Fitting an antibody to the helices of a bacterial nucleotidyltransferase

The surface covered by the binder is mostly helical, with hydrophobic side chains lying among acidic and basic ones. It belongs to a nucleotidyltransferase from Bacteroides reticulotermitis, and the binder is an antibody Fv. Every structure here is computed, and every verdict on binding comes from a predicted interface, with nothing measured.

Target sequence: MDKSKMKLITKLFEDIIEFNATHATDLFFGYCPHIRAVWFRGFAGGWNYKNDSPDLDFTFYYDGALASNPEKLNEVYKYMEDSK

Starting binder: VH: EVQLQESGPSLVKPSQTLSLTCSVTGDSITNRFWSWIRKFPGNKLEYMGYISVLGFTYYHPSLKSRISITRDTSKNQHYLQLSSVTTEDTATYYCANRIPRYWGEGTLVTVSA VL: DIVLTQSPATLSVTPGDSVSLSCRASQSISNKLHWYQQKSHESPRLLIKYATQSMSGIPSRFSGSGSGTDFTLSINSVETEDFGMYFCQQSLTDLYTFGGGTKLEIK

Computed backbone of the complex, before any changes:
């Protein structure tokens, strides 16, 4: 992962952690090095066994032949802005 | 409370660059999307573009060759630059957030010889 | 560009009337349509977000409906402070656009 993408992703993870501490929505994220990706799943009103269908479900490939446009990470920020 | 205030010249000559500043209080400028929107005579609104939390910019296609939106995190300000202005750029300019519930007061900019 | 067509251009009413303002999109925009009010010498005010979600502090006489291409802002029993311009705005793509506006004026 190049340093510019690394900085964007680490900032986003930090902002998600703060978001989760201050909102009812649960926003999950993960790092999958074997497929060179990070993923995000959001659950409006919070996750539980009866609310397990995400309303945000997004995978970002940070390099390789299927590398995503870095601007796609803004969709996670739009989700956080629009959540309660 | 988030508050926005535009500042800059009220009169600009044709072919010059229009430069406006938006000062933000009540939040860090890196926490939100920030936009510029203008209202022409005749009550037509144009969403000029925005800068994202990550610093990516998006511009209206008709302005793409002339517009620049930037920010300075140390001053908690974001900026509009619009080059090669004509009288058709005469409008009230607002700074705002993305789907904006927060608006500046607006500043009238007249482009005239 | 996604074109938003607002109709009518001007709506003349007496206070107490109930009215509907139309916004039609040139393509489906799902629920990504927002409504603003702008009174003379004021900044625009966001009334309705995502077609139907009233913003905090907006009088209950304002409501939004629709999805896809056809959207409506309803004002039940217009009050004298409601006169002014109304705009719709879409956010489906990163190229946000406004409608041409509807002027609500006293008859």
């Amino acid at each position: 992962m190049d340093k510019s993408k690394m900085k964007l992703i680490t900032k986003l993870f930090e902002d998600i952690i703060e978001f989760n501490a201050t909102h009812a929505t649960d926003l999950f994220f993960g790092y999958c090095p074997h497929i060179r990706a990070v993923w995000f799943r959001g659950f409006a009103g919070g996750w539980n066994y009866k609310n397990d269908s995400p309303d945000l479900d997004f995978t970002f490939y940070y390099d390789g032949a299927l590398a995503s446009n870095p601007e796609k990470l803004n969709e996670v920020y739009k989700y956080m802005e629009d959540s309660k | 409370e988030v508050q926005l205030q535009e500042s800059g010249p009220s009169l600009v000559k044709p072919s010059q660059t229009l430069s406006l500043t938006c000062s933000v209080t009540g939040d860090s400028i890196t926490n939100r999307f920030w936009s510029w929107i203008r209202k022409f005579p005749g009550n037509k609104l144009e969403y000029m573009g925005y800068i994202s939390v990550l610093g990516f910019t998006y511009y209206h296609p008709s302005l793409k060759s002339r517009i620049s939106i930037t920010r300075d995190t140390s001053k908690n300000q974001h900026y509009l630059q619009l080059s090669s202005v004509t009288t058709e750029d005469t409008a009230t300019y607002y700074c705002a957030n993305r789907i904006p519930r927060y608006w500046g007061e607006g500043t009238l900019v007249t482009v005239s010889a | 560009d996604i074109v938003l067509t607002q109709s009518p251009a001007t709506l003349s009413v007496t206070p107490g009337d109930s009215v509907s303002l139309s916004c039609r999109a040139s393509q489906s925009i799902s629920n990504k349509l927002h409504w603003y009010q702008q009174k003379s010498h004021e900044s625009p005010r966001l009334l309705i977000k995502y077609a139907t979600q009233s913003m905090s502090g907006i009088p209950s006489r304002f409501s939004g409906s629709g999805s896809g291409t056809d959207f409506t802002l309803s004002i039940n029993s217009v009050e004298t402070e409601d006169f002014g311009m109304y705009f719709c705005q879409q956010s489906l793509t990163d190229l946000y656009t406004f409608g041409g506006g509807t002027k609500l004026e006293i008859k």

Numbering runs sequentially along each chain. Binder residues are marked heavy-chain or light-chain, and each step is compared with the reference, the best design so far.

Would heavy-chain Thr30→Gln + heavy-chain Arg98→Gln + light-chain Tyr50→Arg tighten or loosen the grip? Prediction: loosen it greatly. The variant cannot be placed reliably. In the reference, heavy-chain Arg98 forms salt bridges with target Glu81 and Asp82, which neutral glutamine cannot do. That is a plausible cause, though the other edits may contribute.

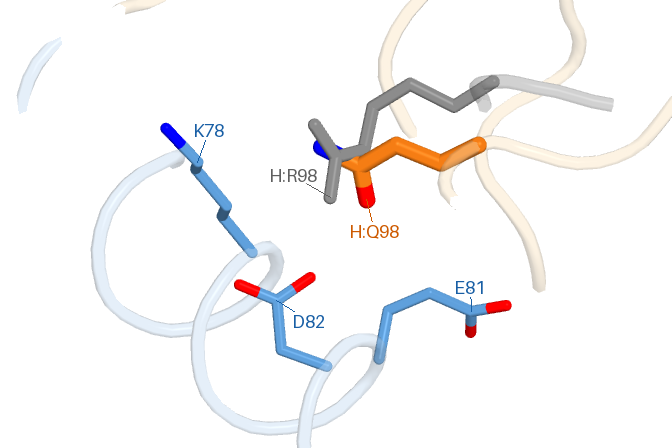
Heavy-chain Arg98→Gln beside target Lys78, Glu81 and Asp82, with the old side chain gray, the new one orange and target residues blue. In every panel, a dashed line is a polar contact in that particular model; the text goes by what most predictions agree on, which may be fewer bonds.

If only improvements are worth keeping, does heavy-chain Phe56→Leu qualify? Prediction: it does; binding goes up. In CDR-H2, phenylalanine lies against target Leu8, Pro70 and Glu71, while the smaller leucine keeps only Pro70. The contacts do not explain the gain, but this variant becomes the reference.

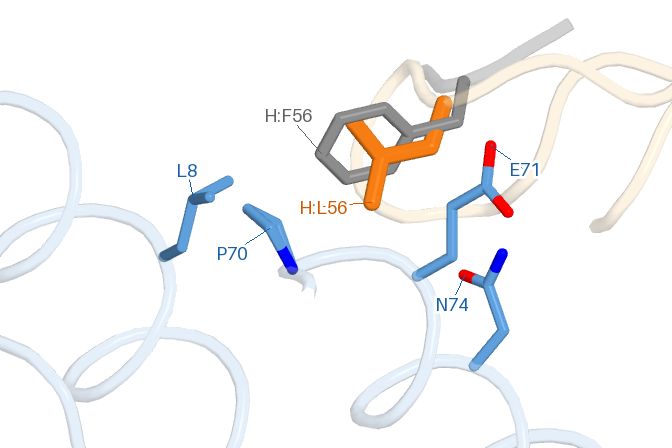
Heavy-chain Phe56→Leu near target Leu8, Pro70, Glu71 and Asn74.

What happens to affinity with heavy-chain Tyr50→Phe + heavy-chain Ser52→Pro + light-chain Lys32→Arg? Prediction: it falls. Both heavy-chain edits remove hydroxyls, costing hydrogen bonds to target Lys78 and Asn74 respectively, and the light-chain arginine finds no steady partner. New backbone hydrogen bonds to target Asn74 and Glu71 apparently fail to compensate.

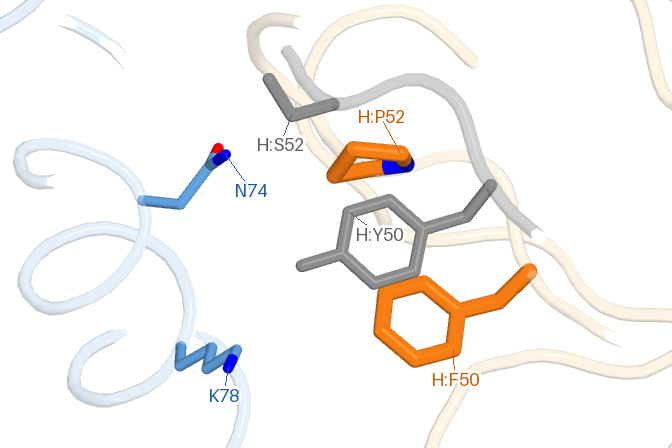
Heavy-chain Ser52→Pro + Tyr50→Phe with target Asn74 and Lys78.

With heavy-chain Val53→Tyr + Ile99→Gly + Arg101→Ala, is binding tightened or loosened? Prediction: much loosened, by the look of it. No dependable arrangement emerges. Heavy-chain Val53 rests against target Tyr77, where a large ring may not fit. The two CDR-H3 residues contact little, but replacing them could alter their loop.

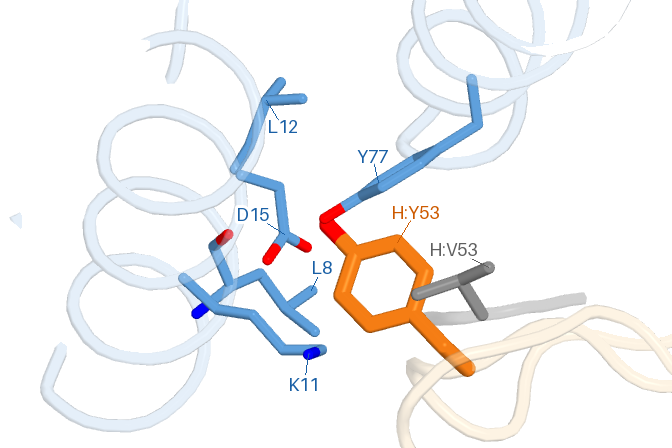
Heavy-chain Val53→Tyr, overlaid on the reference pose, near target Lys11, Asp15 and Tyr77.

Is heavy-chain Arg98→Tyr + light-chain Tyr50→Phe a poorer binder than the reference? Prediction: yes, far poorer. Its position on the target is uncertain. The edits remove both the arginine's charge pairing with target Glu81 and Asp82 and the tyrosine's hydrogen bond to target Asp82, probably leaving those acids poorly partnered.

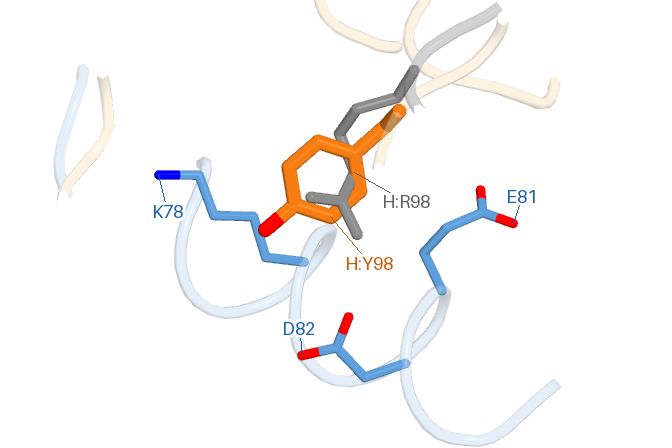
Heavy-chain Arg98→Tyr beside target Lys78, Glu81 and Asp82.

Would heavy-chain Val53→Tyr + Pro100→Leu make a stronger or weaker candidate? Prediction: much weaker, it seems. The model settles on no clear complex. Tyrosine recurs here with a different companion, strengthening the suspicion of crowding at target Tyr77, although the proline, without steady target contact, may shape CDR-H3.

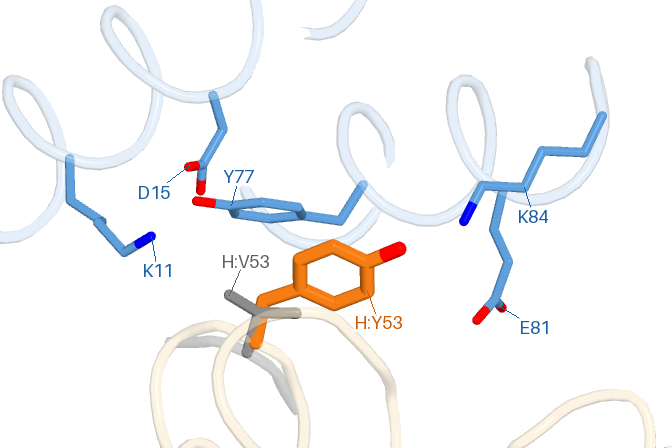
Heavy-chain Val53→Tyr among target Lys11, Asp15, Tyr77, Glu81 and Lys84.

Would light-chain Asp94→Glu tighten or loosen the grip? Prediction: loosen it. Either acid reaches from CDR-L3 to form a salt bridge with target Lys78, and either sits near the like charge of target Glu75. These unchanged contacts leave the loss unexplained.

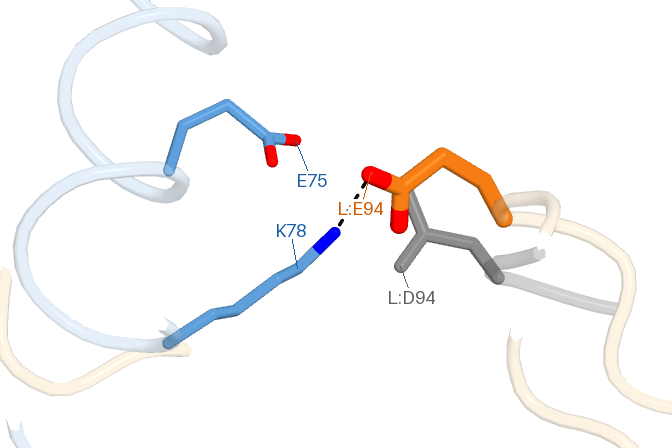
Light-chain Asp94→Glu with target Glu75 and Lys78.

Does heavy-chain Ser52→Glu qualify as an improvement? Prediction: it doesn't; binding drops sharply. This edit alone leaves the binder without a trustworthy placement. The small serine hydrogen-bonds to target Asn74, whereas glutamate probably crowds the spot and brings negative charge toward target Glu71.

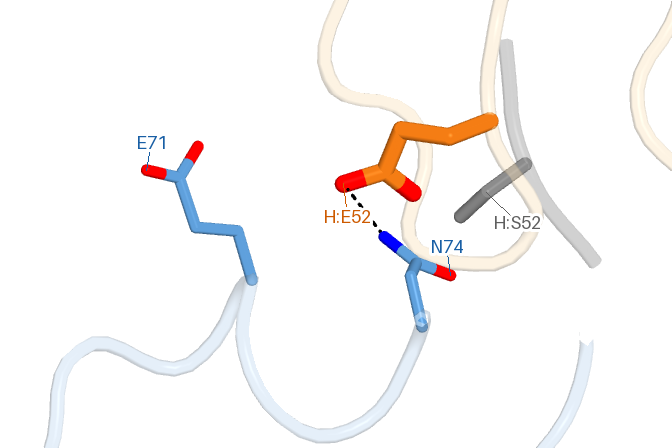
Heavy-chain Ser52→Glu near target Glu71 and Asn74.

What happens to affinity with heavy-chain Asn31→Thr + Thr57→Ser + Asn97→Asp? Prediction: it falls. Heavy-chain position 57 grazes target Glu71 before and after, and the other two make no lasting contact. The interface offers no explanation; the effect may be indirect.

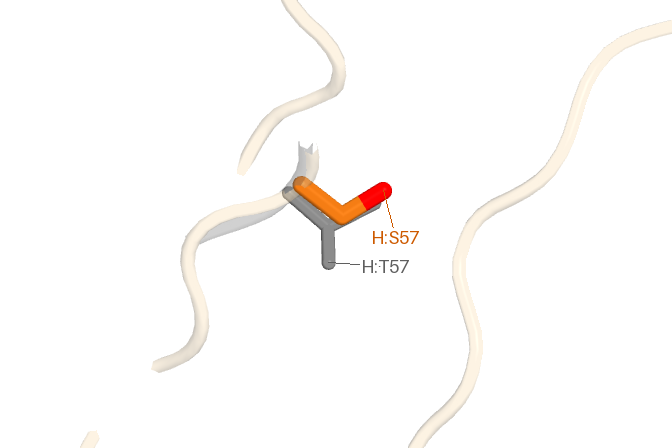
Heavy-chain Thr57→Ser, with no target residue close enough to be drawn.

With heavy-chain Leu54→Ser + Arg98→Lys, is binding tightened or loosened? Prediction: loosened considerably. Serine gives up leucine's hydrophobic contact with target Leu8, Leu73 and Tyr77. Lysine keeps the salt bridge to target Asp82 but loses the one to Glu81. The binder shifts, and heavy-chain Ser52 and Val53 lose their partners too. Either edit could be responsible.

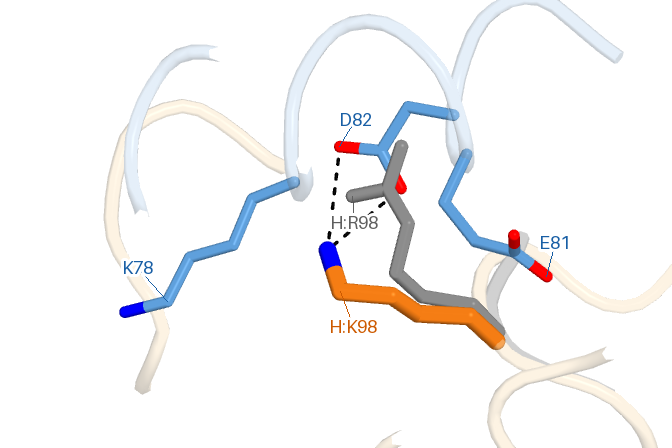
Heavy-chain Arg98→Lys near target Lys78, Glu81 and Asp82, with the old binder overlaid on the new pose.

Is heavy-chain Phe33→Arg + Thr57→Val a poorer binder than the reference? Prediction: yes, by a wide margin. No convincing docking remains. The CDR-H1 phenylalanine lies across target Asn74, Tyr77 and Lys78. Arginine replaces that flat ring with a positive charge near the lysine, a likelier culprit than the peripheral threonine edit.

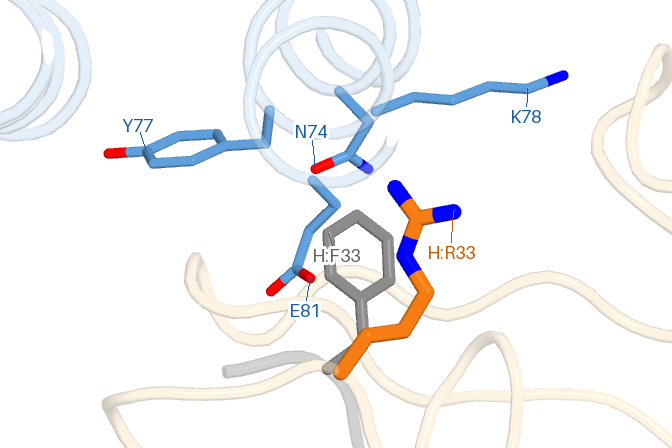
Heavy-chain Phe33→Arg beside target Asn74, Tyr77, Lys78 and Glu81.

Would heavy-chain Leu56→Ile + light-chain Tyr50→Leu make a stronger or weaker candidate? Prediction: stronger, it seems. Isoleucine extends contact from target Pro70 to Glu71 and Asn74, and heavy-chain Leu54 now reaches target Lys11. The light-chain leucine still touches target Asp82, so tyrosine's hydrogen bond appears dispensable. Neither edit can take sole credit, and both enter the reference.

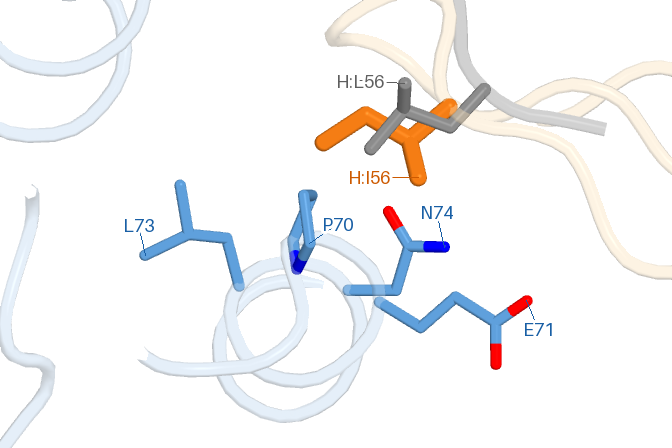
Heavy-chain Leu56→Ile with target Pro70, Glu71, Leu73 and Asn74.

Would heavy-chain Phe33→Glu + Ile56→Phe tighten or loosen the grip? Prediction: loosen it severely. The modelled complex becomes unreliable. The starting design accommodates phenylalanine at heavy-chain 56, so suspicion falls on the glutamate, which removes the ring covering target Asn74, Tyr77 and Lys78.

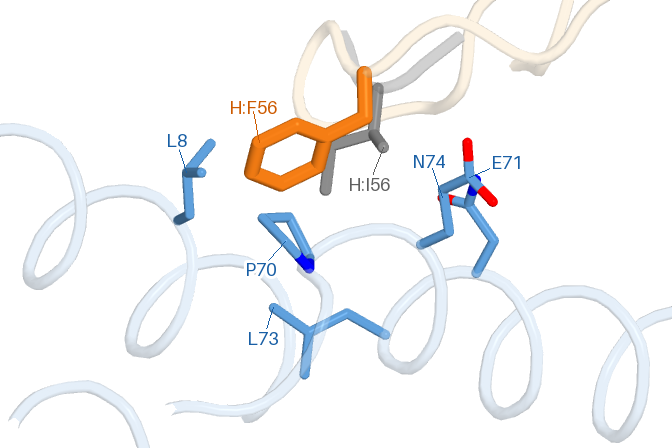
Heavy-chain Ile56→Phe, overlaid on the reference pose, near target Leu8, Pro70, Glu71 and Asn74.

Does heavy-chain Ile56→Phe + light-chain Asp94→Glu + light-chain Leu95→Pro qualify as an improvement? Prediction: it does; binding goes up. Phenylalanine trades target Asn74 for Leu8. Glutamate keeps the salt bridge to target Lys78, now clear of target Glu75. The proline makes no steady contact but may reshape CDR-L3, which could explain why an edit unfavorable alone works in company. All three enter the reference.

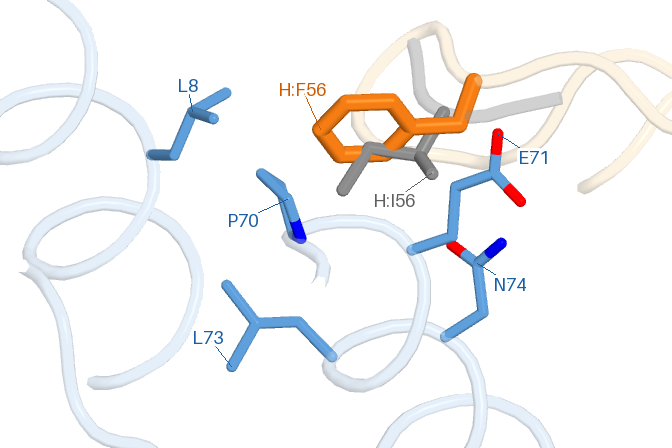
Heavy-chain Ile56→Phe with target Leu8, Pro70, Glu71, Leu73 and Asn74.

What happens to affinity with heavy-chain Val53→Glu + heavy-chain Arg98→Glu + light-chain Leu50→Arg? Prediction: it falls steeply. The binder has no well-defined seat. One glutamate replaces the hydrophobic partner of target Tyr77, and the other likely repels target Glu81 and Asp82. Offering those acids a light-chain arginine brings no rescue.

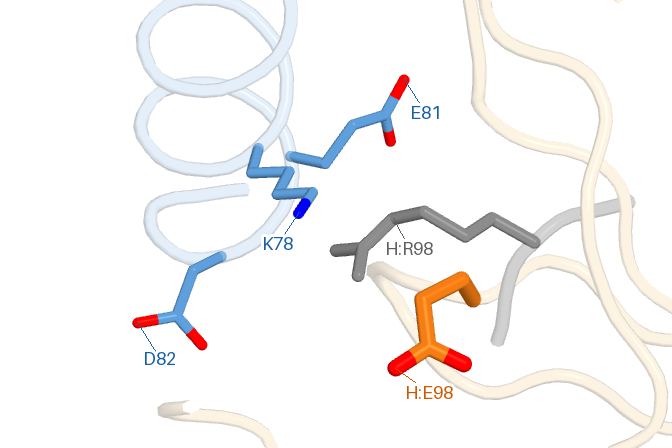
Heavy-chain Arg98→Glu beside target Lys78, Glu81 and Asp82.

With heavy-chain Ser52→Asp + heavy-chain Leu54→Lys + light-chain Leu50→Pro, is binding tightened or loosened? Prediction: greatly loosened. The docking is again in doubt. An acid replaces the serine bonded to target Asn74, lysine brings charge to a hydrophobic patch beside target Lys11, and proline may distort CDR-L2 near target Asp82. Their effects cannot be separated.

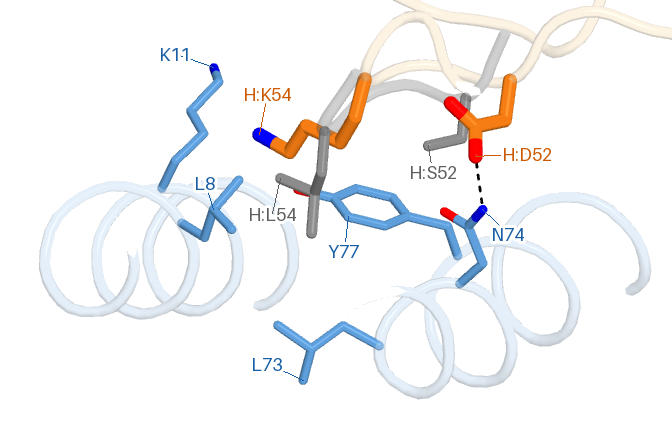
Heavy-chain Leu54→Lys + Ser52→Asp near target Leu8, Lys11, Leu73, Asn74 and Tyr77.

Is light-chain Glu94→Gln a poorer binder than the reference? Prediction: yes, much poorer. Glutamine is similar in size but neutral, and merely brushes target Lys78, suggesting that the salt bridge matters. Heavy-chain Leu54 also loses target Lys11, and light-chain Lys49 loses its hydrogen bond to the backbone of target Glu81.

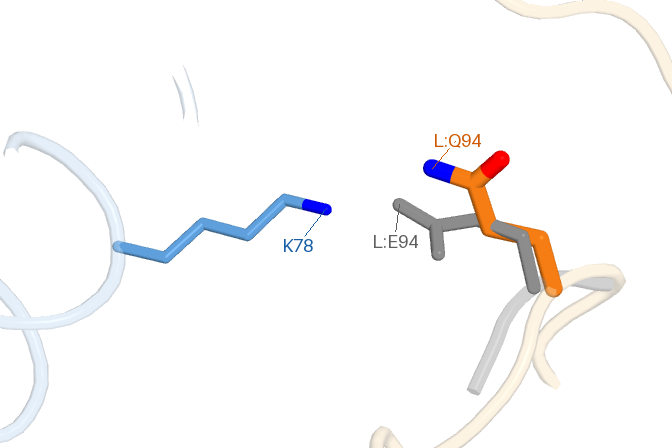
Light-chain Glu94→Gln with target Lys78.

Would heavy-chain Leu54→Glu + light-chain Leu50→Lys make a stronger or weaker candidate? Prediction: far weaker, it seems. Glutamate and lysine gain hydrogen bonds to the backbones of target Asn74 and Asp82 respectively, while contacts with target Lys11 and Lys84 disappear. Glutamate still lies against target Leu8, Leu73 and Tyr77, where shielding a charge from water is probably costly.

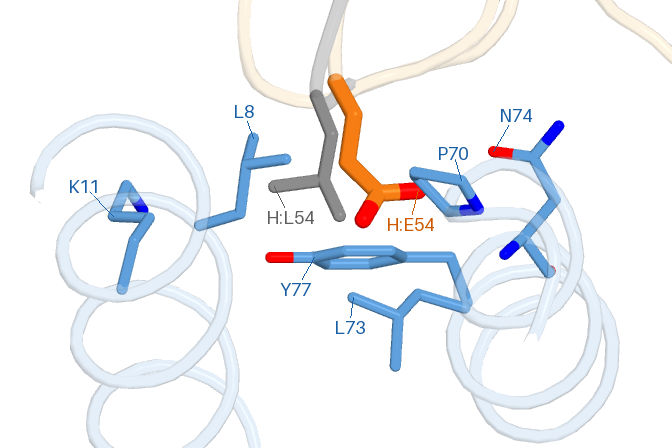
Heavy-chain Leu54→Glu among target Leu8, Lys11, Leu73, Asn74 and Tyr77.

The best design comes from step 14 and is predicted to bind far better than the start, with a confidently modelled interface. Heavy-chain position 56 has returned to phenylalanine, leaving light-chain Tyr50→Leu + Asp94→Glu + Leu95→Pro as the net change.

Final binder: VH: EVQLQESGPSLVKPSQTLSLTCSVTGDSITNRFWSWIRKFPGNKLEYMGYISVLGFTYYHPSLKSRISITRDTSKNQHYLQLSSVTTEDTATYYCANRIPRYWGEGTLVTVSA VL: DIVLTQSPATLSVTPGDSVSLSCRASQSISNKLHWYQQKSHESPRLLIKLATQSMSGIPSRFSGSGSGTDFTLSINSVETEDFGMYFCQQSLTEPYTFGGGTKLEIK

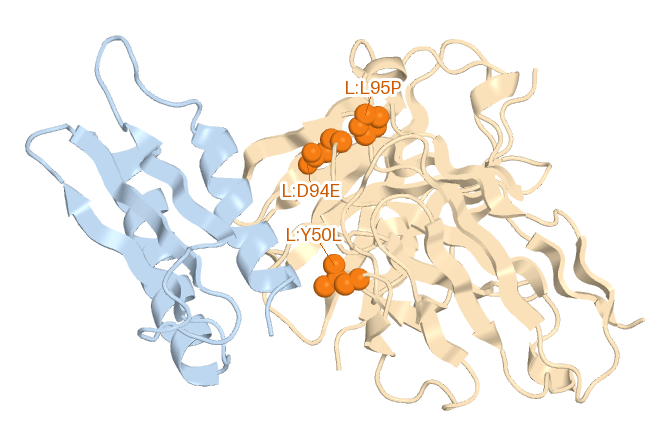
The final complex, with the target pale blue, the binder pale orange and side chains differing from the start as orange spheres.

What does this target want? The predictions favor hydrophobic cover around target Leu8, Leu73 and Tyr77, supplied by heavy-chain Phe33, a compact Val53 and Leu54. Heavy-chain 56 accepts several hydrophobic side chains against target Pro70. Hydroxyls at heavy-chain Ser52 and Tyr50 suit target Asn74 and Lys78.

They also favor matched charges: heavy-chain Arg98 for target Glu81 and Asp82, and an acid at light-chain 94 for target Lys78, ideally glutamate accompanied by Pro95. In the best design, light-chain Lys32 also pairs with target Asp82, with Leu50 alongside.

The predictions discourage an acid at heavy-chain 52 and a neutral amide at light-chain 94. On less direct evidence, from combined edits, they also discourage replacing heavy-chain Arg98, enlarging heavy-chain 53, or putting charge at heavy-chain 33 or 54 or light-chain 50.